Designing a minibinder against a phage metallopeptidase domain-containing protein

The target is a phage metallopeptidase domain-containing protein.

Target sequence: MSRKNKLPPDTYGRLEALGLKWFTASPYPYFIVCFDPEDEGMVAKLAECFPDWNRDKPIQQGVAIEYHAADVKLVFVGVRRNKHWRTTIVHEITHVKNYIGDTLGIEWDPNNDEPEAYFVGWLFNMMEQTFGDLGYGKKP

Starting binder: MQAEFAEFLFQLQGAYRQNRDITHGYDRMSRRERRIALEAHKATLERLIGRAEALLDGAARTGELSDDQVGQLKVAYHQLKALRQRAERLLRQ

Folding the sequences together gives this model.
């Protein structure tokens, strides 16, 4: 699996400086950035590096925050570090999928659901790996 | 085969722009404008579906694409077919 460096250089620099993990939602033109919402220092740096990042959403087990800039579309996905983290990923996938669909004019049709099914499955695999790279699922 | 995969992903962005522009502008288009845009979109979709099929077949024979790349192709393939079906449905209206 490869996370390609397709982000604009400035955005790439910001993500690398923060130590964030991300992947492209290819084939869709979105980037998914995974973070620990309980890491207050990280959250503060995110808000500083990405102006207009909406921090007012309540964070129960997770959060998905859409961020649109010039030629880049991002979704920041936060998942609390606890035993339910995979279930939380599934929850946030619904938001991610719908944000992407709304922006691209894609209709998720329950009577023609193979595109949604393949994308949701792929998103879960990528998010599980990305949060795994952040240490989720490991004992301290 | 890596070059063909990269070109496919690049051209796929054009198909997504077409879909976005049609979807968000549809109500403001005349009947003629809708037909022209949908026919052009359908032509693009048919071409990219064929490319996705060729890439999937080639990957199955040669193993030259990673599992991640094959997964991306499958998502794109099914999405392109759904977009074509939608375009065909709208053209019948």
């Amino acid at each position: 699996m490869s996370r390609k460096n397709k982000l604009p250089p400035d955005t790439y620099g910001r993500l690398e400086a923060l130590g964030l993990k991300w992947f492209t939602a290819s084939p869709y033109p979105y980037f998914i950035v995974c973070f620990d919402p309980e890491d207050e220092g990280m959250v503060a740096k995110l808000a500083e590096c990405f102006p207009d990042w909406n921090r007012d959403k309540p964070i129960q087990q997770g959060v998905a925050i859409e961020y649109h800039a010039a030629d880049v579309k991002l979704v920041f996905v936060g998942v609390r570090r606890n035993k339910h983290w995979r279930t939380t990923i599934v929850h946030e996938i619904t938001h991610v999928k719908n944000y992407i669909g709304d922006t691209l004019g894609i209709e998720w049709d329950p009577n023609n659901d193979e595109p949604e099914a393949y994308f949701v499955g792929w998103l879960f695999n990528m998010m599980e790996q990305t949060f795994g790279d952040l240490g989720y699922g490991k004992k301290p | 085969m890596q070059a063909e995969f990269a070109e496919f992903l690049f051209q796929l962005q054009g198909a997504y722009r077409q879909n976005r522009d049609i979807t968000h502008g549809y109500d403001r288009m005349s009947r003629r404008e809708r037909r022209i845009a949908l026919e052009a979109h359908k032509a693009t979709l048919e071409r990219l579906i064929g490319r996705a099929e060729a890439l999937l077949d080639g990957a199955a024979r040669t193993g030259e694409l990673s599992d991640d790349q094959v997964g991306q192709l499958k998502v794109a393939y099914h999405q392109l077919k759904a977009l074509r079906q939608r375009a065909e449905r709208l053209l019948r209206q």

Nothing here has been assayed; every structure and every effect on binding is a model's prediction.

Next to the starting binder, which is the first working design, Q79Y is predicted to bind far worse. Gln79, on binder helix 3, hydrogen-bonds to target Tyr28 and rests against it and Ile106. With tyrosine the complex cannot be placed reliably, possibly because the ring is too bulky here.

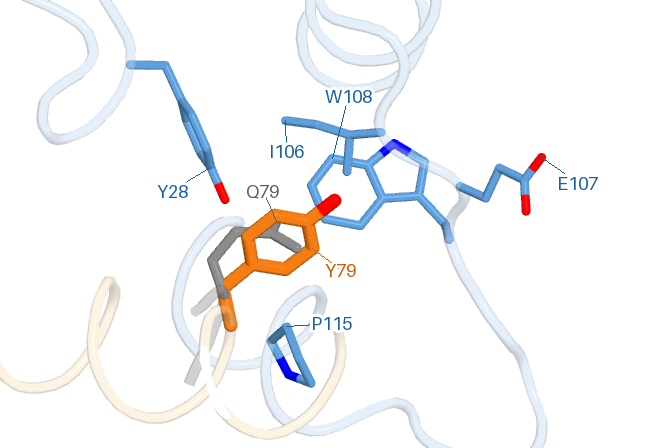
Q79Y, with the old side chain gray, the new one orange, and target residues including Tyr28 and Ile106 blue. Throughout, dashed lines are the polar contacts of just the one model drawn; some don't hold up in repeat predictions, and the text doesn't count them.

N19S is predicted to bind more loosely than the working design. Asn19, on helix 1, hydrogen-bonds to the target backbone at Leu104 and Gly105. The shorter serine reaches only Leu104, and a new bond from binder Arg86 to Gly105 apparently does not compensate.

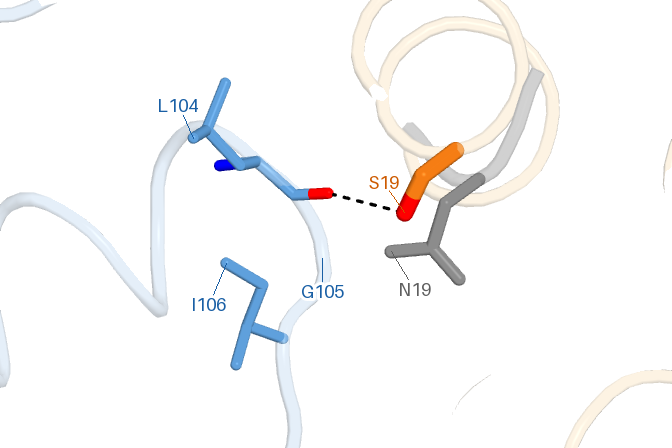
N19S beside target Leu104, Gly105 and Ile106.

Computationally, the binder carrying A82K compares very unfavorably with the working design. Ala82 sits against target Pro115, and the lysine variant has no dependable binding arrangement, suggesting little room for a long, charged side chain.

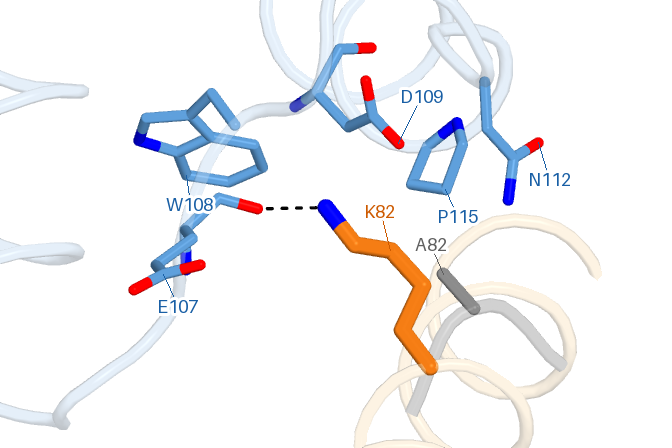
A82K near target Trp108, Asn112 and Pro115.

Next to the working design, Y16L is predicted to bind far better. Tyr16, on helix 1, lies against target Pro27 and Tyr28, while leucine keeps only Tyr28. A smaller hydrophobic group may seat more comfortably on this loop, though the contacts alone don't explain the gain. Y16L is carried forward.

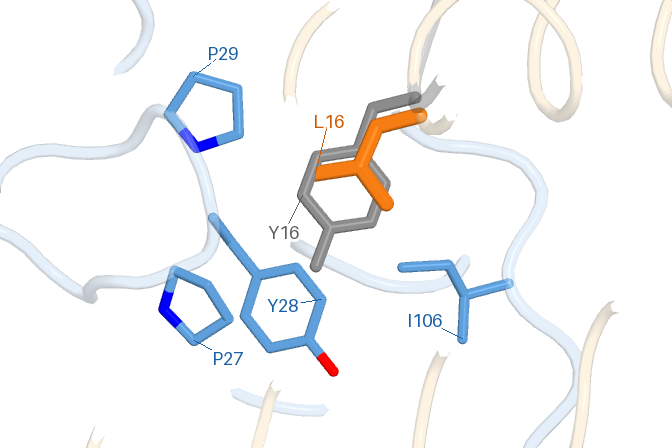
Y16L beside target Pro27 and Tyr28.

Q13M is expected to be looser than the working design. Gln13 hydrogen-bonds to the backbone of target Pro27. Methionine lacks the amide needed for that bond and only grazes target Pro29.

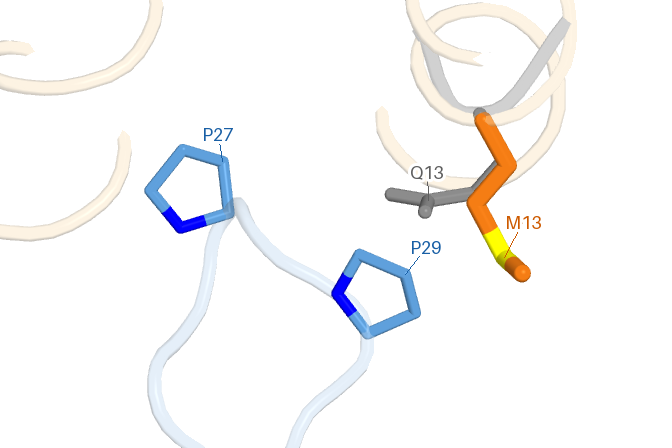
Q13M with target Pro27 and Pro29.

Computationally, D68N compares favorably with the working design. Asp68, on helix 3, only brushes target Trp122 and Met126 at this stage, whereas Asn68 hydrogen-bonds to Trp122. A neutral residue may suit this largely hydrophobic patch better than a charged one. The edit is kept.

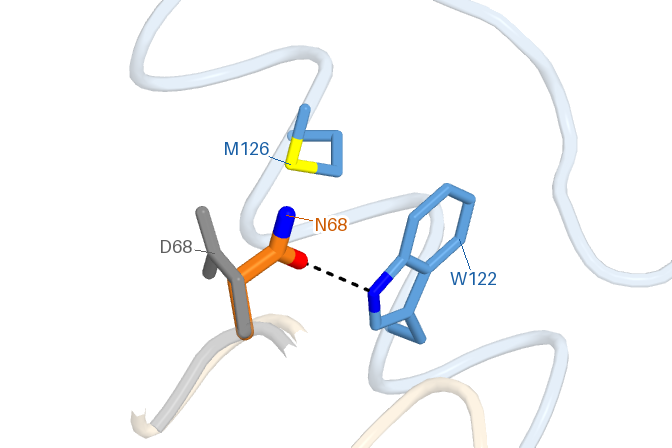
D68N near target Trp122 and Met126.

Next to the working design, L12V/R17Y is modelled to bind better. Valine preserves Leu12's contact with target Pro27, and where Arg17 has no lasting partner, tyrosine lies against target Pro29 and Leu104. Binder Leu9 and Leu16 gain contact with Pro27 as Val75 loses it, and Gln13 trades its backbone bond for contact with Pro29. The new ring plausibly helps, but neither edit is tested alone. Both join the working design.

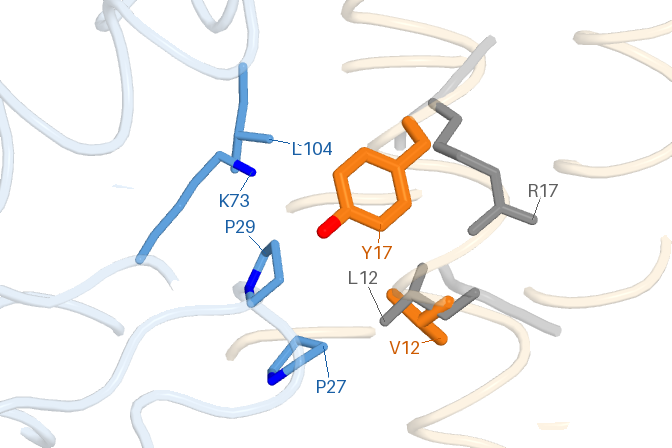
L12V/R17Y with target Pro27, Pro29 and Leu104.

L16R/T23I is predicted to be far looser than the working design. Leu16 covers target Pro27 and Tyr28, while arginine hydrogen-bonds to Tyr28 and leans on Ile106. Ile23 gives up Thr23's contact with target Gly105 and only skims Glu107. Binder Val12, Gln13 and Tyr17 also come off the target's prolines, so helix 1 seems displaced, though either edit could be responsible.

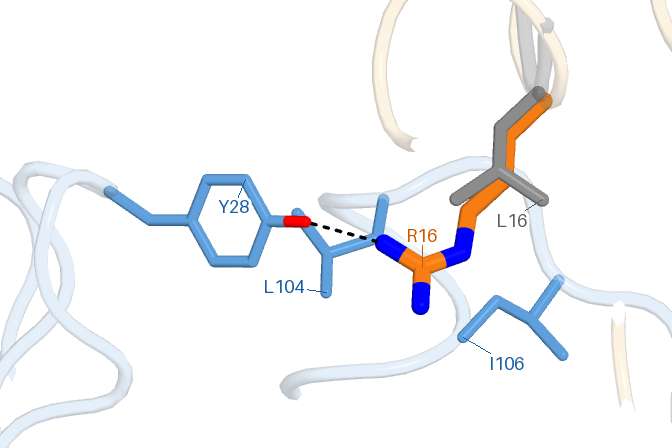
L16R near target Tyr28, Leu104 and Ile106, with the old binder laid onto the new pose.

Computationally, the binder carrying L9K/H24F binds comparably to the working design. Lys9 loses leucine's contact with target Pro27. Phe24 replaces histidine's hydrogen bond to the target's Thr103 backbone with packing against Thr103 and Gly105. Gains and losses may cancel, and neither edit is kept.

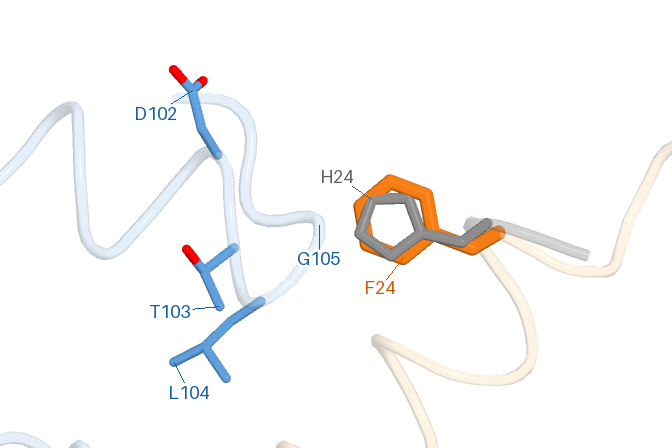
H24F beside target Thr103 and Gly105.

Next to the working design, Q13N/Q79Y is predicted to bind far worse. Asn13 retains little of glutamine's contact with target Pro29. Tyr79 presses against target Tyr28, Ile106 and Pro115 but loses the hydrogen bond to Tyr28, while binder Asn19, Arg20 and Thr23 lose contacts at target Leu104 and Gly105. This agrees with Q79Y alone and leaves the cost of Q13N unknown.

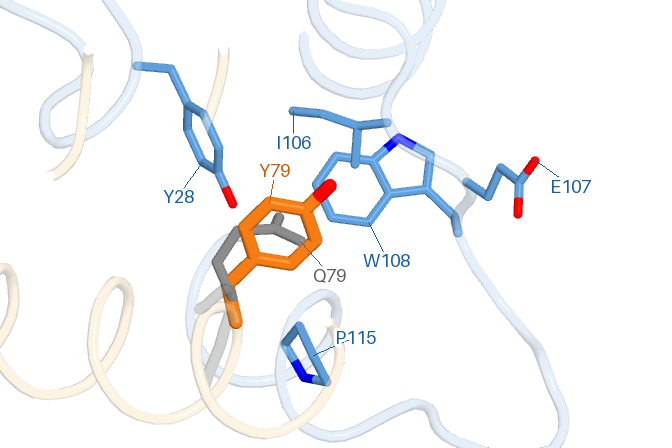
Q79Y among target Tyr28, Ile106 and Pro115.

R20E/H78R is expected to be far looser than the working design. Arg20 rests on target Leu104, sharing a backbone hydrogen bond with it, and His78 fits against target Glu114, Pro115 and Tyr118. The charges look sensible, since Arg20 is near target Lys73 and position 78 faces an acid. Yet no trustworthy complex emerges, so the cause stays unresolved.

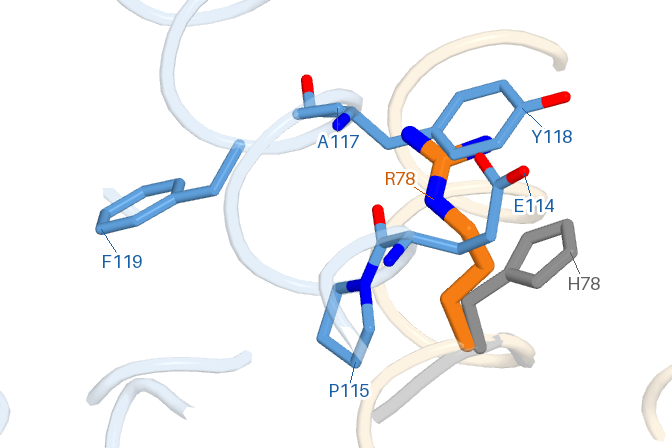
H78R near target Glu114, Pro115 and Tyr118, with the variant laid onto the earlier design's pose.

Computationally, R86K is comparable to the working design and is not adopted. Arginine and lysine both scarcely reach target Gly105, so there is little contact to change.

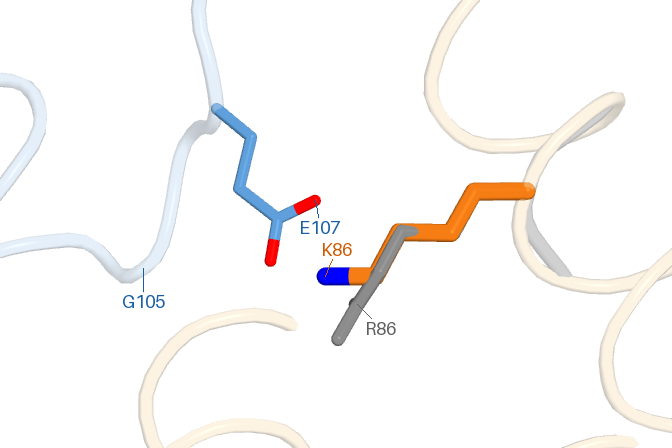
R86K near target Gly105 and Glu107.

Next to the working design, A76N is modelled to bind worse. Ala76 just grazes target Pro27, and asparagine makes fuller contact. However, binder Gln79 stops packing against target Tyr28 and binder Gln13 switches partners, suggesting that the added bulk unsettles the surrounding fit.

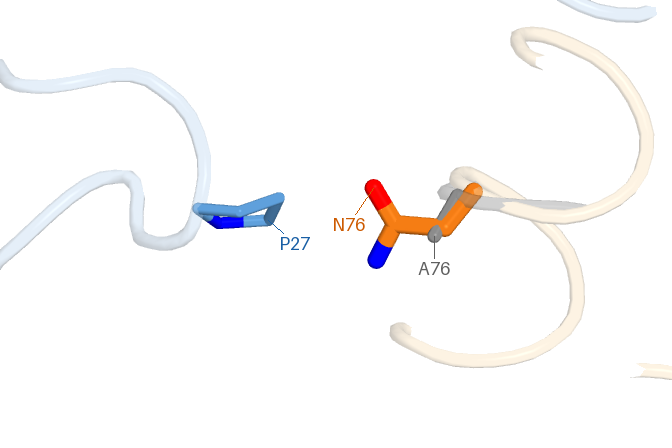
A76N beside target Pro27.

N19T is probably indistinguishable from the working design in predicted binding, and Asn19 stays. Threonine gives up the backbone bonds to target Leu104 and Gly105, while binder Arg86 bonds to Gly105 and Ala82 meets target Pro115. Since serine keeps a bond and still costs something in the earlier design, these bonds alone don't explain the position.

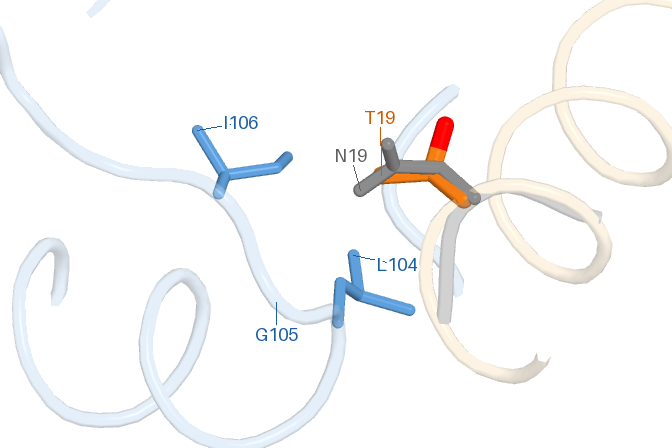
N19T with target Leu104, Gly105 and Ile106.

Computationally, Q79D compares very unfavorably with the working design. Aspartate still hydrogen-bonds to target Tyr28 but loses glutamine's packing against Tyr28 and Ile106. The bond seems insufficient by itself, and a charge among these hydrophobic groups is likely costly.

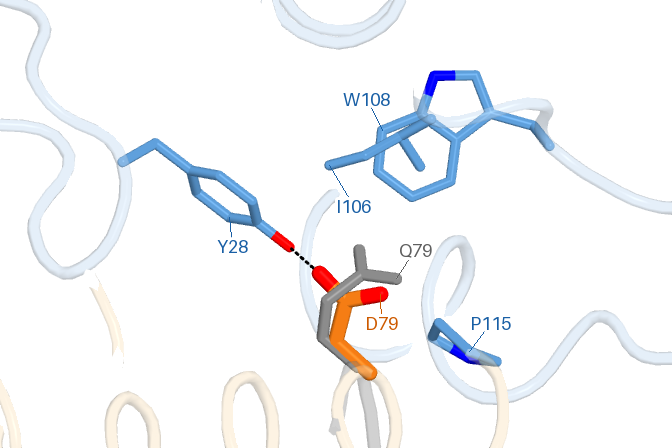
Q79D near target Tyr28 and Ile106.

Next to the working design, R86I is predicted to bind equally well and is not kept. Isoleucine drops arginine's faint contact with target Gly105. Binder Arg20 and His24 lose their bonds to the target backbone and Ala82 gains target Pro115, with no apparent net effect.

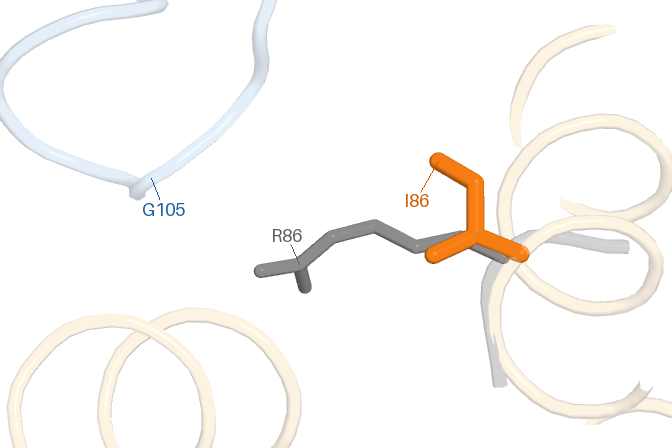
R86I near target Gly105.

H78N is expected to be indistinguishable from the working design. Asparagine lies against target Glu114, Pro115 and Tyr118 just as histidine does, so the ring appears dispensable. His78 remains.

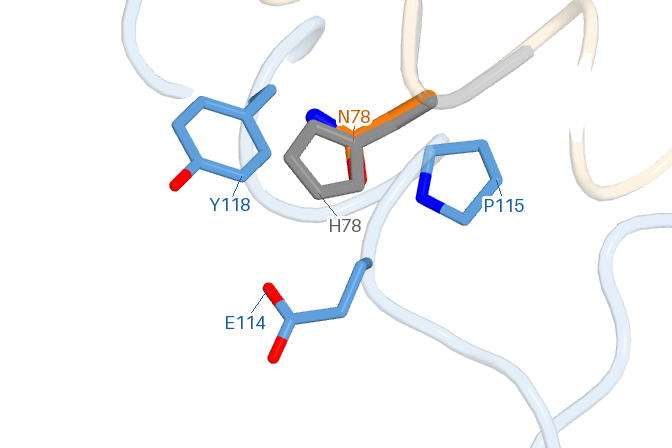
H78N with target Glu114, Pro115 and Tyr118.

Computationally, the binder carrying Q72E/A76L compares unfavorably with the working design. Glu72 stays against target Trp122 but loses glutamine's hydrogen bond to the Ser26 backbone. Leu76 presses on target Pro27 and Tyr28, reaching beyond alanine, and binder Val75 loses Tyr28. Crowding would echo A76N, but the lost bond may matter too.

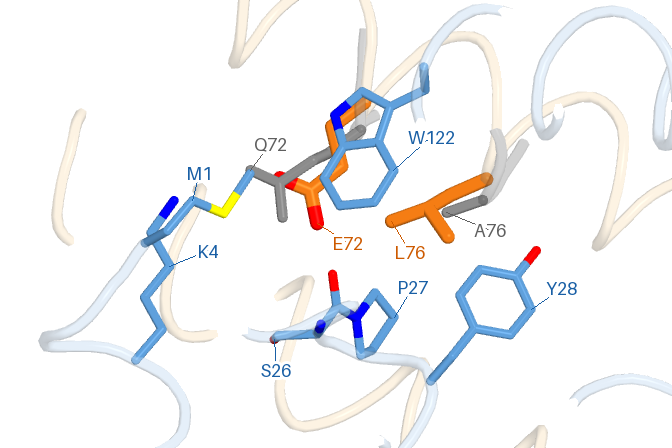
Q72E/A76L among target Ser26, Pro27, Tyr28 and Trp122.

Next to the working design, G71D is modelled to bind equally well and is not kept. Gly71 hardly meets target Trp122, and aspartate adds only a glancing contact with Asn125. Elsewhere, binder Arg89 gains a salt bridge to target Glu107 while Tyr17 leaves target Leu104.

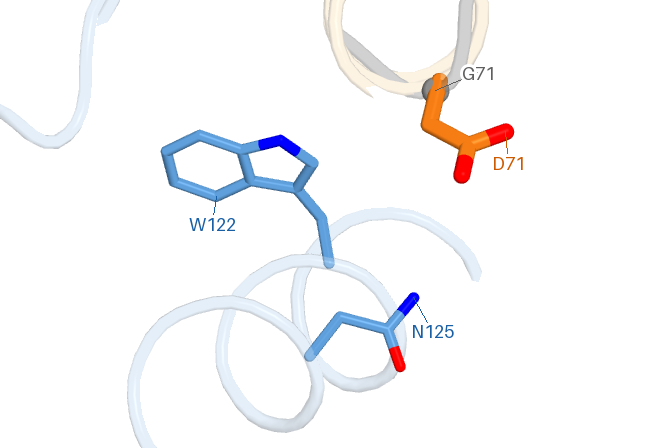
G71D near target Trp122 and Asn125.

The best design overall carries L12V/Y16L/R17Y/D68N. It has a confidently modelled interface and is predicted to bind far better than the start.

Final binder: MQAEFAEFLFQVQGALYQNRDITHGYDRMSRRERRIALEAHKATLERLIGRAEALLDGAARTGELSDNQVGQLKVAYHQLKALRQRAERLLRQ

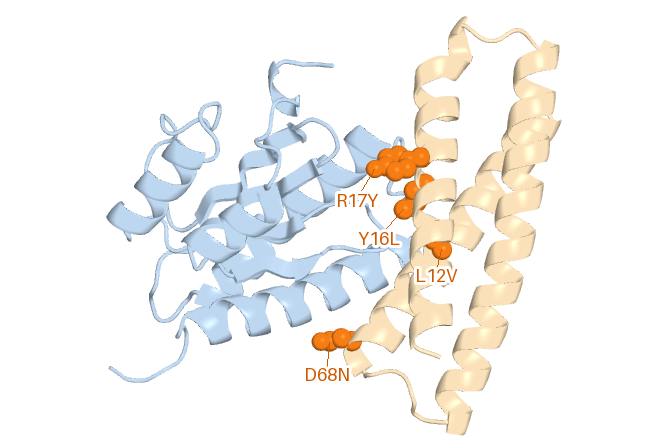
The final complex, with the target pale blue, the binder pale orange, and side chains that differ from the start as orange spheres.

On binder helix 1, the predictions favor hydrophobic cover for the target's Pro27 to Pro29 loop and Leu104: leucine rather than tyrosine at 16, and Val12 together with Tyr17. Glutamine is preferred to methionine at 13. Binder Asn19, Arg20, Thr23 and His24 follow the target backbone from Thr103 to Gly105, with threonine tolerated at 19 and serine disfavored.

On helix 3, they favor glutamine at 79, which both bonds to and packs against target Tyr28, small residues at 76 and 82, and neutral asparagine at 68. Binder Val75, never varied, sits among the target aromatics Tyr28, Tyr118, Phe119 and Trp122. Position 78 accepts histidine or asparagine, and the peripheral positions 71 and 86 tolerate the edits tried. The predictions argue against a ring or an acid at 79, added bulk at 76, lysine at 82, and the pairs L16R/T23I and R20E/H78R.